A leucine on an exposed helix face, flanked by glutamines and arginines, marks the site that this nanobody covers on its target, a bacterial DUF4286 family protein. The structures and binding effects described here are inferred by computation, and none has been observed in an experiment.

Target sequence: MIIYEVNLTVNNSVAEQYEKWLTDHIREMLSFEGFISADWYEVEGSESNKSVWSIHYRLKNRESLENYFREHAQRMRQEGLRRFAGKFSAHRRILLQKENLAAEA

Starting nanobody: QVQLVQSGGGLVQAGGSLRLSCAASVRTVRVGTMGWYRQAPGKQRELVADIYRSGSTHYADSGKGRFTISRDNAKNTVYLQMNRLKPEDTAVYYCHAILEDPYGKEAWGQGTQVTVSS

A model of the two together, with the target as the first chain:
């Protein structure tokens, strides 16, 4: 199981518009092969003039993520840039599950 | 890591032409989408044009029909040909690139002033 993590820092001047756009953007991301779900988090303690969000996309396998990079990523990234250039930044990580440790039942 | 070095720009009379160039230096990954943005004093940075590695282009309305974006993938270089320049085109022009990597690393050029006199 793989998490594709997209961390967004958005100027508050456009945060409402960005949030509306991001909702549709995430729905399109979930239409791609092997994307299972997305968890959208607000990150506490950010700068006063910015909103910070983290989106965790859960993917079936590495192949699905690599296909996204080949077929869709340039376009998907460019859509945000065309609308919001200079007013947001993104930082991305790939999280590979080592173990799933649960409380004992 | 990617660095973008711009050249071109300067002062030109209305109706004139300028060509901007921007070369990307990269080590291990291909450069993906490249583009040009501009920012006039007191205004927000705005898209002028972008071009995918495939050669597919997109133009903002402000320069449509007057501006042509092109690229040379072997040199990792993007060009903006600006014809029939107007005083309204006066701005700092910034080159932009996104790498073809999992993290979508991007870079901006240093900016070049374009001034169109009436």
């Amino acid at each position: 199981m793989i998490i594709y993590e997209v961390n967004l820092t958005v100027n508050n001047s456009v945060a409402e518009q960005y949030e509306k756009w991001l909702t549709d953007h995430i729905r399109e991301m979930l239409s791609f092969e092997g994307f299972i779900s997305a968890d959208w988090y607000e990150v506490e303690g950010s700068e006063s003039n910015k909103s910070v969000w983290s989106i965790h996309y859960r993917l079936k396998n590495r192949e699905s993520l690599e296909n996204y990079f080949r077929e869709h990523a340039q376009r998907m990234r460019q859509e945000g840039l065309r609308r919001f250039a200079g007013k947001f930044s993104a930082h991305r990580r790939i999280l590979l599950q080592k173990e799933n440790l649960a409380a004992e039942a | 890591q990617v660095q973008l070095v711009q050249s071109g720009g300067g002062l030109v009379q209305a109706g004139g032409s300028l060509r901007l160039s921007c070369a990307a230096s990269v080590r291990t990954v291909r450069v993906g989408t490249m583009g040009w943005y501009r920012q006039a004093p007191g205004k927000q940075r705005e898209l002028v044009a972008d071009i995918y590695r495939s050669g597919s282009t997109h133009y903002a309305d402000s320069g449509k029909g007057r501006f042509t974006i092109s690229r040379d993938n072997a040199k990792n270089t993007v060009y903006l040909q600006m014809n029939r320049l107007k005083p309204e085109d006066t701005a700092v022009y910034y080159c932009h690139a996104i790498l073809e990597d999992p993290y979508g690393k991007e870079a901006w050029g240093q900016g070049t002033q374009v001034t169109v006199s009436s």

Residues are numbered sequentially along each chain, not by an antibody scheme, and all mutations are in the binder. The leucine is target L81, and its helical neighbours include Q74, R77, Q78 and R82. The binder's CDR3 loop also reaches a target strand carrying R92, R93 and I94. Each mutant is compared with the parent sequence, the best design up to that point.

## Positions 50 and 98

What follows from D50N in CDR2 and I98Y in CDR3?

The mutant is a far poorer predicted binder, with no reliable placement. In the parent sequence, D50 hydrogen-bonds to target Q78 and forms a salt bridge with target R82, while I98 rests against target L81. Losing the charge or enlarging the hydrophobic side chain could be responsible.

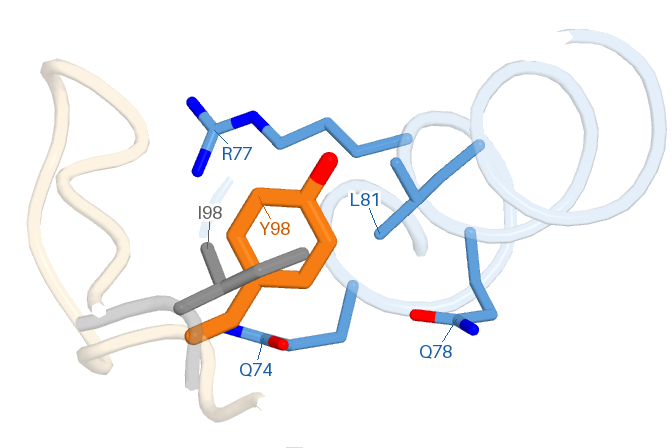
I98Y beside target Q74, R77, Q78 and L81, with the old side chain gray, the new one orange and target residues blue. Dashes in these pictures mark polar contacts in a single prediction; the text follows the consensus of the predictions, so the two can differ.

## Positions 96 and 103

How do the CDR3 mutations H96L and Y103R fare?

They bring a predicted gain, and both are carried forward. L96 keeps the contact with target L81, which binder Y37 now also meets, and binder I98 adds target Q74 and Q78. R103 retains only target I94 of the tyrosine's strand partners. Fuller packing along the helix may outweigh that sacrifice.

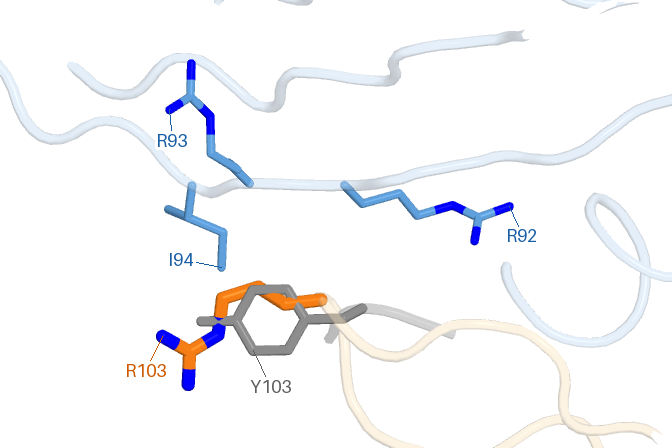
Y103R with target R92, R93 and I94.

## Positions 58 and 103

What about H58D in CDR2 together with R103F?

This mutant scores below the parent sequence. D58 makes a salt bridge to target R82 where histidine simply lay against it, and F103 touches target R93 as well as I94. Both changes look favorable, so the contacts do not explain the result.

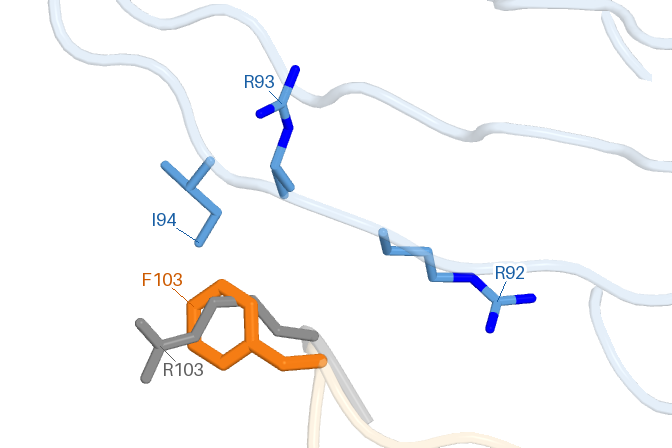
R103F beside target R92, R93 and I94.

## Positions 100 and 103

Does CDR3 benefit from E100D and R103Y?

No, the result is a predicted loss. Y103 regains its backbone hydrogen bond to target R92, but the shorter D100 gives up a faint contact with target Q74. Binder L96 also leaves target L81, and I98 leaves target Q74 and R77, suggesting a looser fit on the helix.

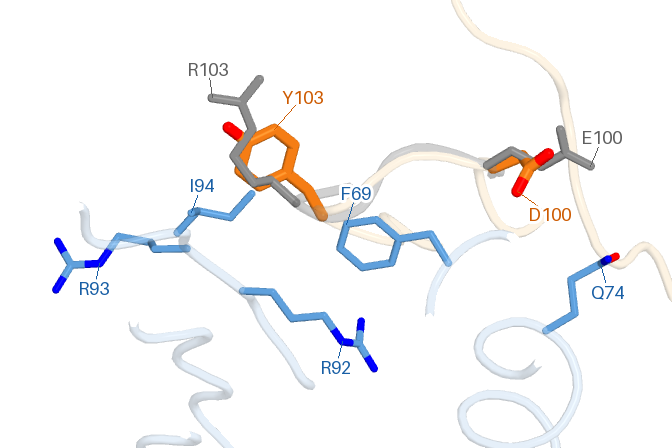
R103Y and E100D among target F69, Q74, R92, R93 and I94.

## Positions 50 and 106

Where do D50S and the CDR3 mutation E106Y leave the design?

It scores far below the parent sequence. S50 still hydrogen-bonds to target Q78 and Y106 still meets target L81, but the salt bridges to target R82 and R92 are gone. Removing acids that face an arginine-rich surface is a plausible cause.

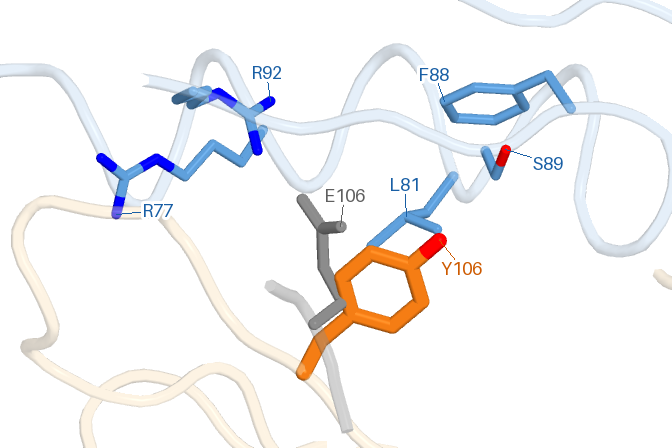
E106Y with target R77, L81, F88, S89 and R92.

## Positions 33 and 98

What happens with T33Q in CDR1 and I98F?

A large predicted loss follows, and the model finds no dependable complex. T33 had hydrogen-bonded to target Q74 through backbone and side chain, while I98 lay across the same helix. Enlarging both at once may crowd this patch.

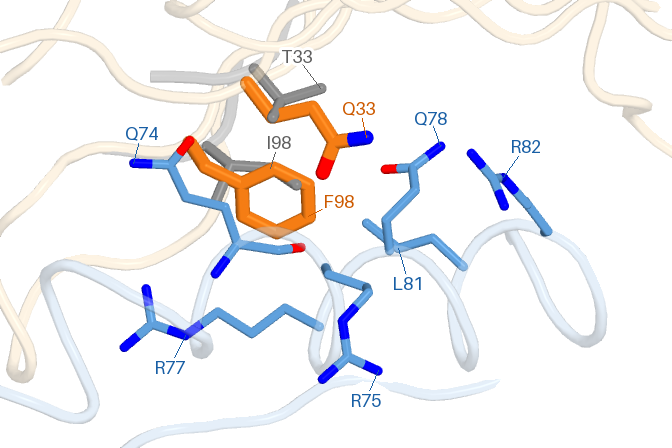
I98F and T33Q facing target Q74, R75, R77, Q78, L81 and R82.

## Positions 96 and 98

And if I98F is paired with L96H?

This mutant is a better predicted binder and becomes the parent sequence. F98 covers target R77, Q78 and L81, and the restored H96 stays against that leucine, joined by framework W108. Binder Y37 and Y52 gain hydrogen bonds to target Q78 and R82, respectively. An aromatic ring seems to suit this surface, though neither mutation can be credited alone.

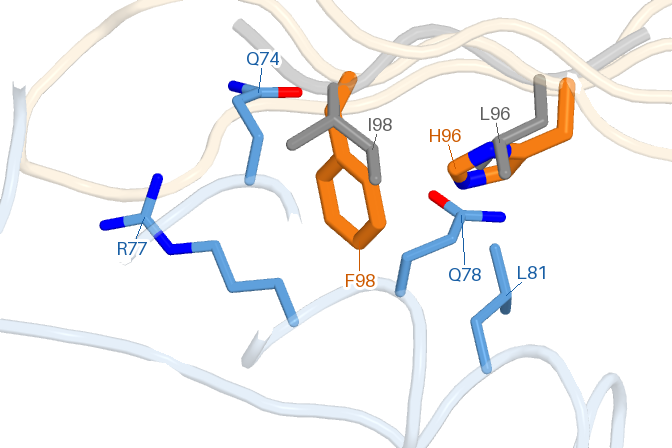
I98F and L96H with target Q74, R77, Q78 and L81.

## Positions 102 and 103

How does the design respond to P102Y and R103T in CDR3?

It becomes a much poorer predicted binder, without a trustworthy bound structure. R103 had only grazed the target, whereas P102 sat against target F69 and made a backbone hydrogen bond to target R77. Proline's rigidity may hold the loop in shape for those contacts.

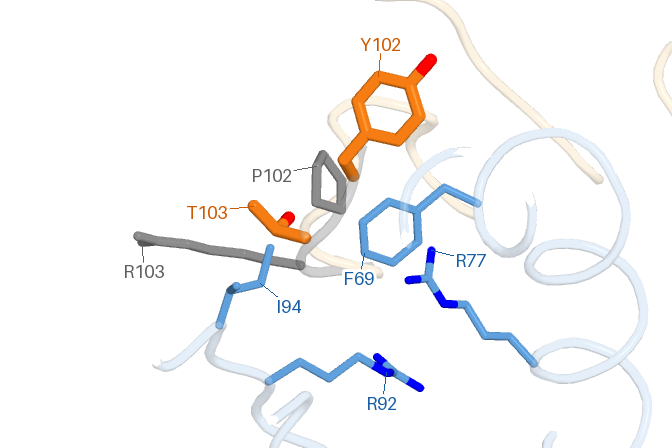
P102Y and R103T laid onto the earlier design's pose, near target F69, R77, R92 and I94.

## Positions 50 and 102

What comes of combining D50S with P102E?

The predicted loss is large. E102 keeps proline's contacts and forms a salt bridge with target R62, but lies near the like charge of target E66. Meanwhile, S50 cannot form the bridge to target R82 and scarcely reaches target Q78. The new charge pair apparently does not compensate.

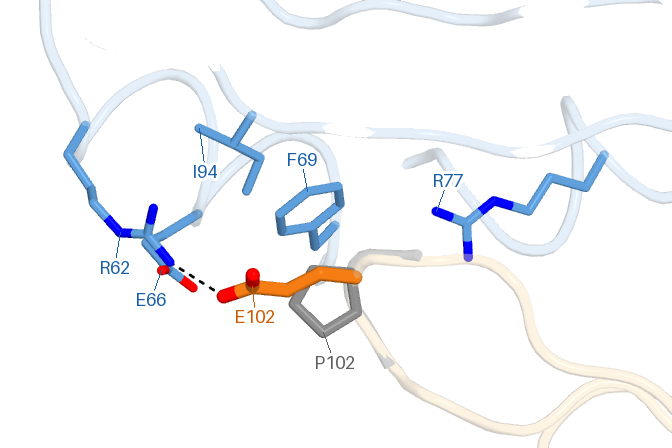
P102E among target R62, E66, F69, R77 and I94.

## Positions 100 and 103 again

What is the effect of E100Q with R103Y?

The mutant scores above the parent sequence, and both mutations are kept. Y103 lies along target R93 and I94 and makes a backbone hydrogen bond to target R92, while binder P102 gains one to target Y4. Q100, like the glutamate, only brushes target Q74. Firmer strand contact may help, but R103Y also featured in a predicted loss, so the residues at 96, 98 or 100 probably matter too.

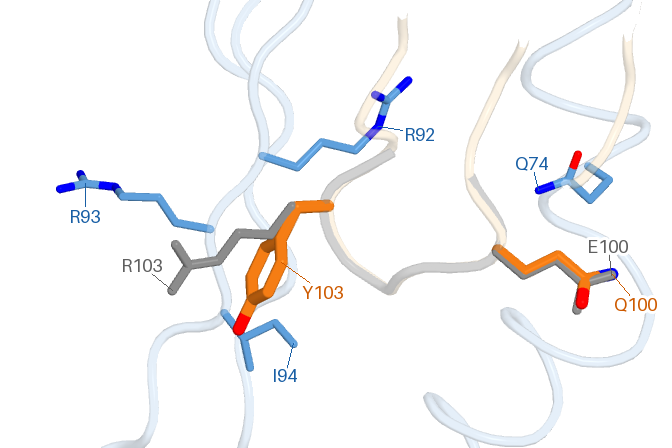
R103Y and E100Q with target Q74, R92, R93 and I94.

## Positions 98 and 102

How do the polar replacements F98Q and P102R perform?

Together they score far below the parent sequence. Q98 hydrogen-bonds to target Q78 but no longer covers target L81. R102 pairs with target E66, sits near the like-charged target R62 and loses the backbone bond to target Y4. Either charge at binder position 102 thus appears to meet a repelling neighbour.

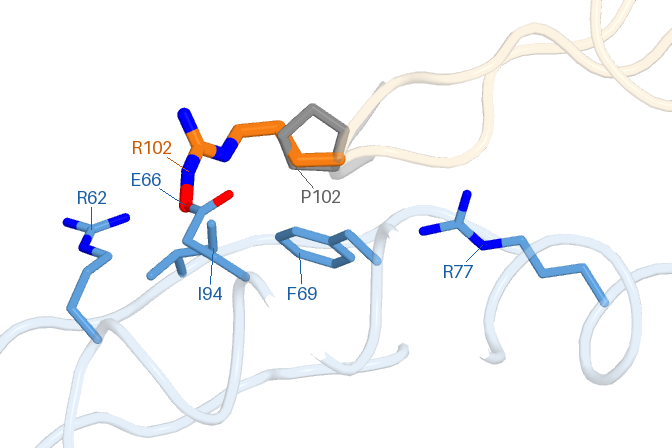
P102R among target R62, E66, F69, R77 and I94.

## Positions 33 and 98 again

Do the aliphatic side chains of T33I and F98L suit the helix?

Apparently less well, since this is a poorer predicted binder. I33 lacks the hydroxyl that bonded to target Q74. L98 misses target Q78 and L81, and binder H96 and W108 also part from L81. The lost bond and the thinner hydrophobic cover could both contribute.

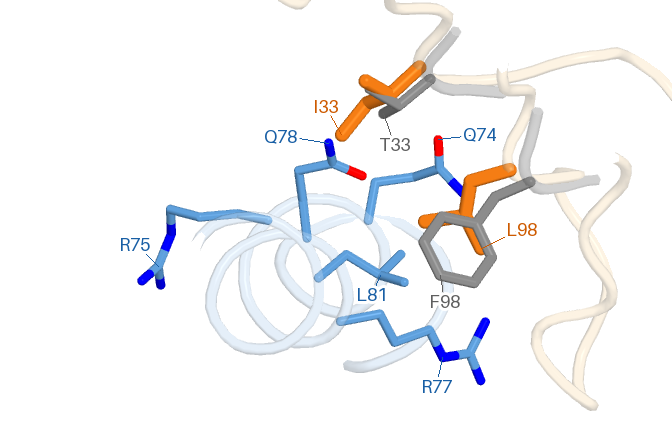
F98L and T33I with target Q74, R75, R77, Q78 and L81.

## Positions 32 and 103

What do G32P in CDR1 and Y103K do?

They cause a large predicted loss and leave the binder's position uncertain. G32 hardly met target Q74, but proline restricts the backbone and could disturb binder T33 next door. Lysine also lacks the ring that Y103 laid against target R93 and I94.

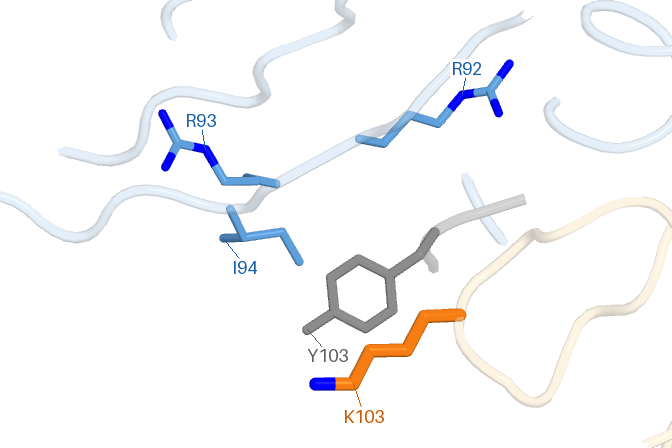
Y103K laid onto the earlier design's pose, beside target R92, R93 and I94.

## Positions 102 and 103 again

What if P102F and Y103F put phenylalanines side by side?

The mutant is a far poorer predicted binder and cannot be placed reliably. Y103F removes only a hydroxyl, while P102F replaces the rigid residue whose backbone bonded to target Y4 and R77. The latter seems more disruptive, although the pair cannot be separated here.

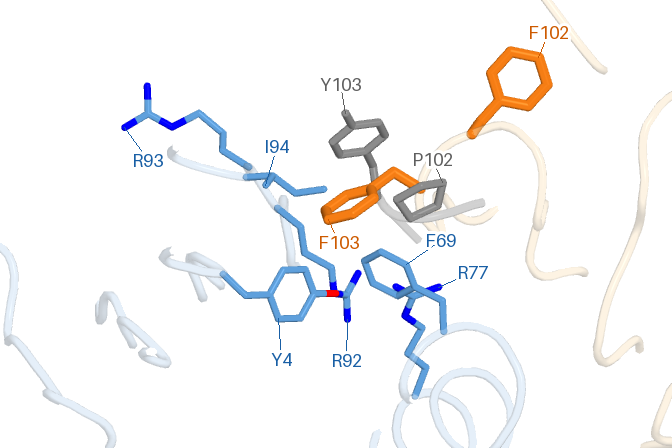
P102F and Y103F laid onto the earlier design's pose, with target Y4, F69, R77, R92, R93 and I94.

## Positions 50 and 102 again

How do the small side chains of D50S and P102A compare?

They score far below the parent sequence, and no convincing complex emerges. Serine removes the charge facing target R82. Alanine is unlikely to crowd target F69, but it may let the loop move more than proline does.

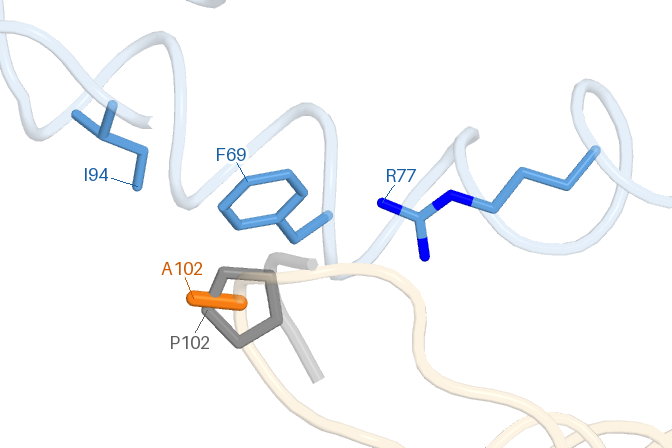
P102A near target F69, R77 and I94.

## Positions 58 and 102

What results from H58K alongside P102F?

The outcome is a large predicted loss, with no settled binding arrangement. Lysine brings a positive charge to where histidine touched target R82, which could repel it. Phenylalanine again removes proline's constraint beside target F69.

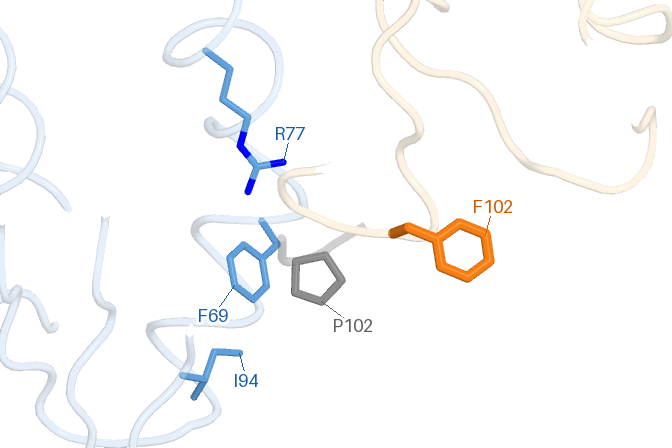
P102F laid onto the earlier design's pose, near target F69, R77 and I94.

## Positions 33 and 52

Are T33H and the CDR2 mutation Y52Q an improvement?

No, they make a much poorer predicted binder. H33 spreads over target Q74, R75 and Q78 but loses threonine's side-chain hydrogen bond. Q52 makes no lasting contact, whereas tyrosine leaned on target Q74 and R75 and hydrogen-bonded to target R82. Both losses may count.

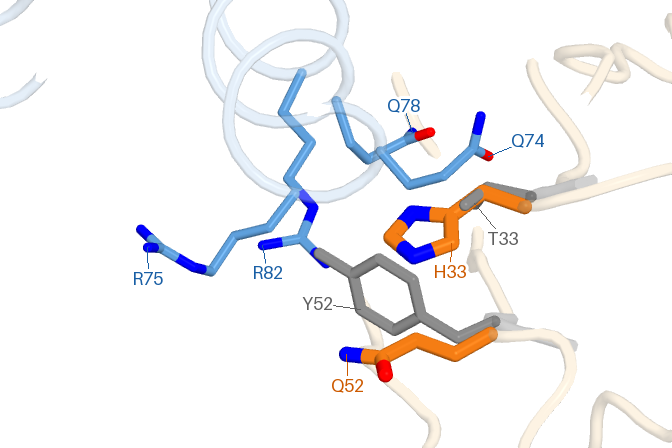
T33H and Y52Q with target Q74, R75, Q78 and R82.

## Positions 33 and 103

Where does a mutant with T33V and Y103H stand?

It scores far below the parent sequence, and its docking is unresolved. Valine has threonine's shape but no hydroxyl for target Q74, and histidine offers target R93 and I94 a smaller, more polar ring. Either could be the cause.

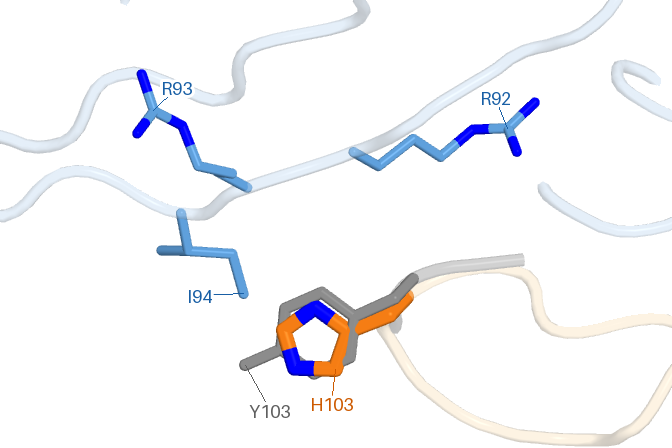
Y103H beside target R92, R93 and I94.

## Positions 33 and 103 again

What changes with T33A and Y103R?

There is a large predicted loss. A33 keeps the backbone bond to target Q74 but not the side-chain one, and R103 merely skims target R77 and R92. Binder Y37 and P102 also lose their bonds to target Q78 and Y4, suggesting that the interface loosens in several places.

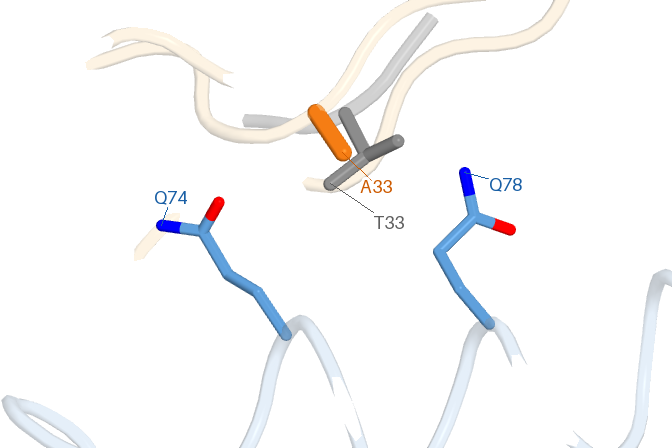
T33A with target Q74 and Q78.

## The resulting design

The best design comes from the E100Q and R103Y mutant and is a far better predicted binder than the starting nanobody. Because positions 96 and 103 return to their original residues, its only net mutations are I98F and E100Q.

Final sequence: QVQLVQSGGGLVQAGGSLRLSCAASVRTVRVGTMGWYRQAPGKQRELVADIYRSGSTHYADSGKGRFTISRDNAKNTVYLQMNRLKPEDTAVYYCHAFLQDPYGKEAWGQGTQVTVSS

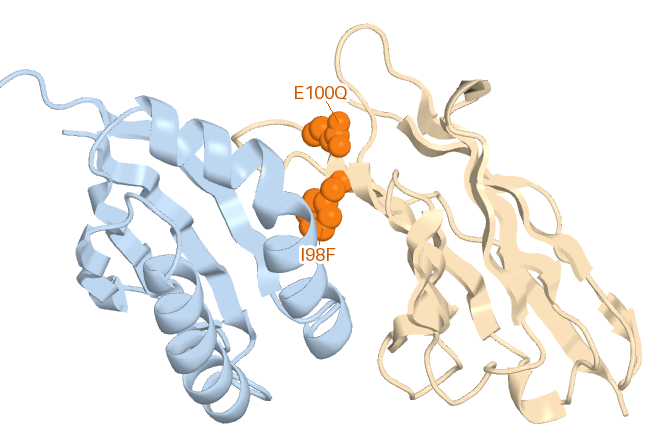
The final complex, with the target pale blue, the binder pale orange and the side chains that differ from the start as orange spheres.

What does this target want from a binder?

The predictions favor hydrophobic cover for target L81, supplied by a phenylalanine at binder position 98 together with Y37, H96 and W108. Around it they favor specific polar partners: threonine at 33 for target Q74, aspartate at 50 for target Q78 and R82, and tyrosine at 52 for target R75 and R82. In CDR3 they favor proline at 102 against target F69 and, alongside F98 and Q100, tyrosine at 103 on the target strand.

Since the mutations come in pairs, each individual preference is an inference. Still, every mutant that replaces binder T33, D50 or P102 is a poorer predicted binder. The predictions therefore argue against giving up that hydroxyl, that charge or that rigid ring, even in exchange for extra packing or a new salt bridge.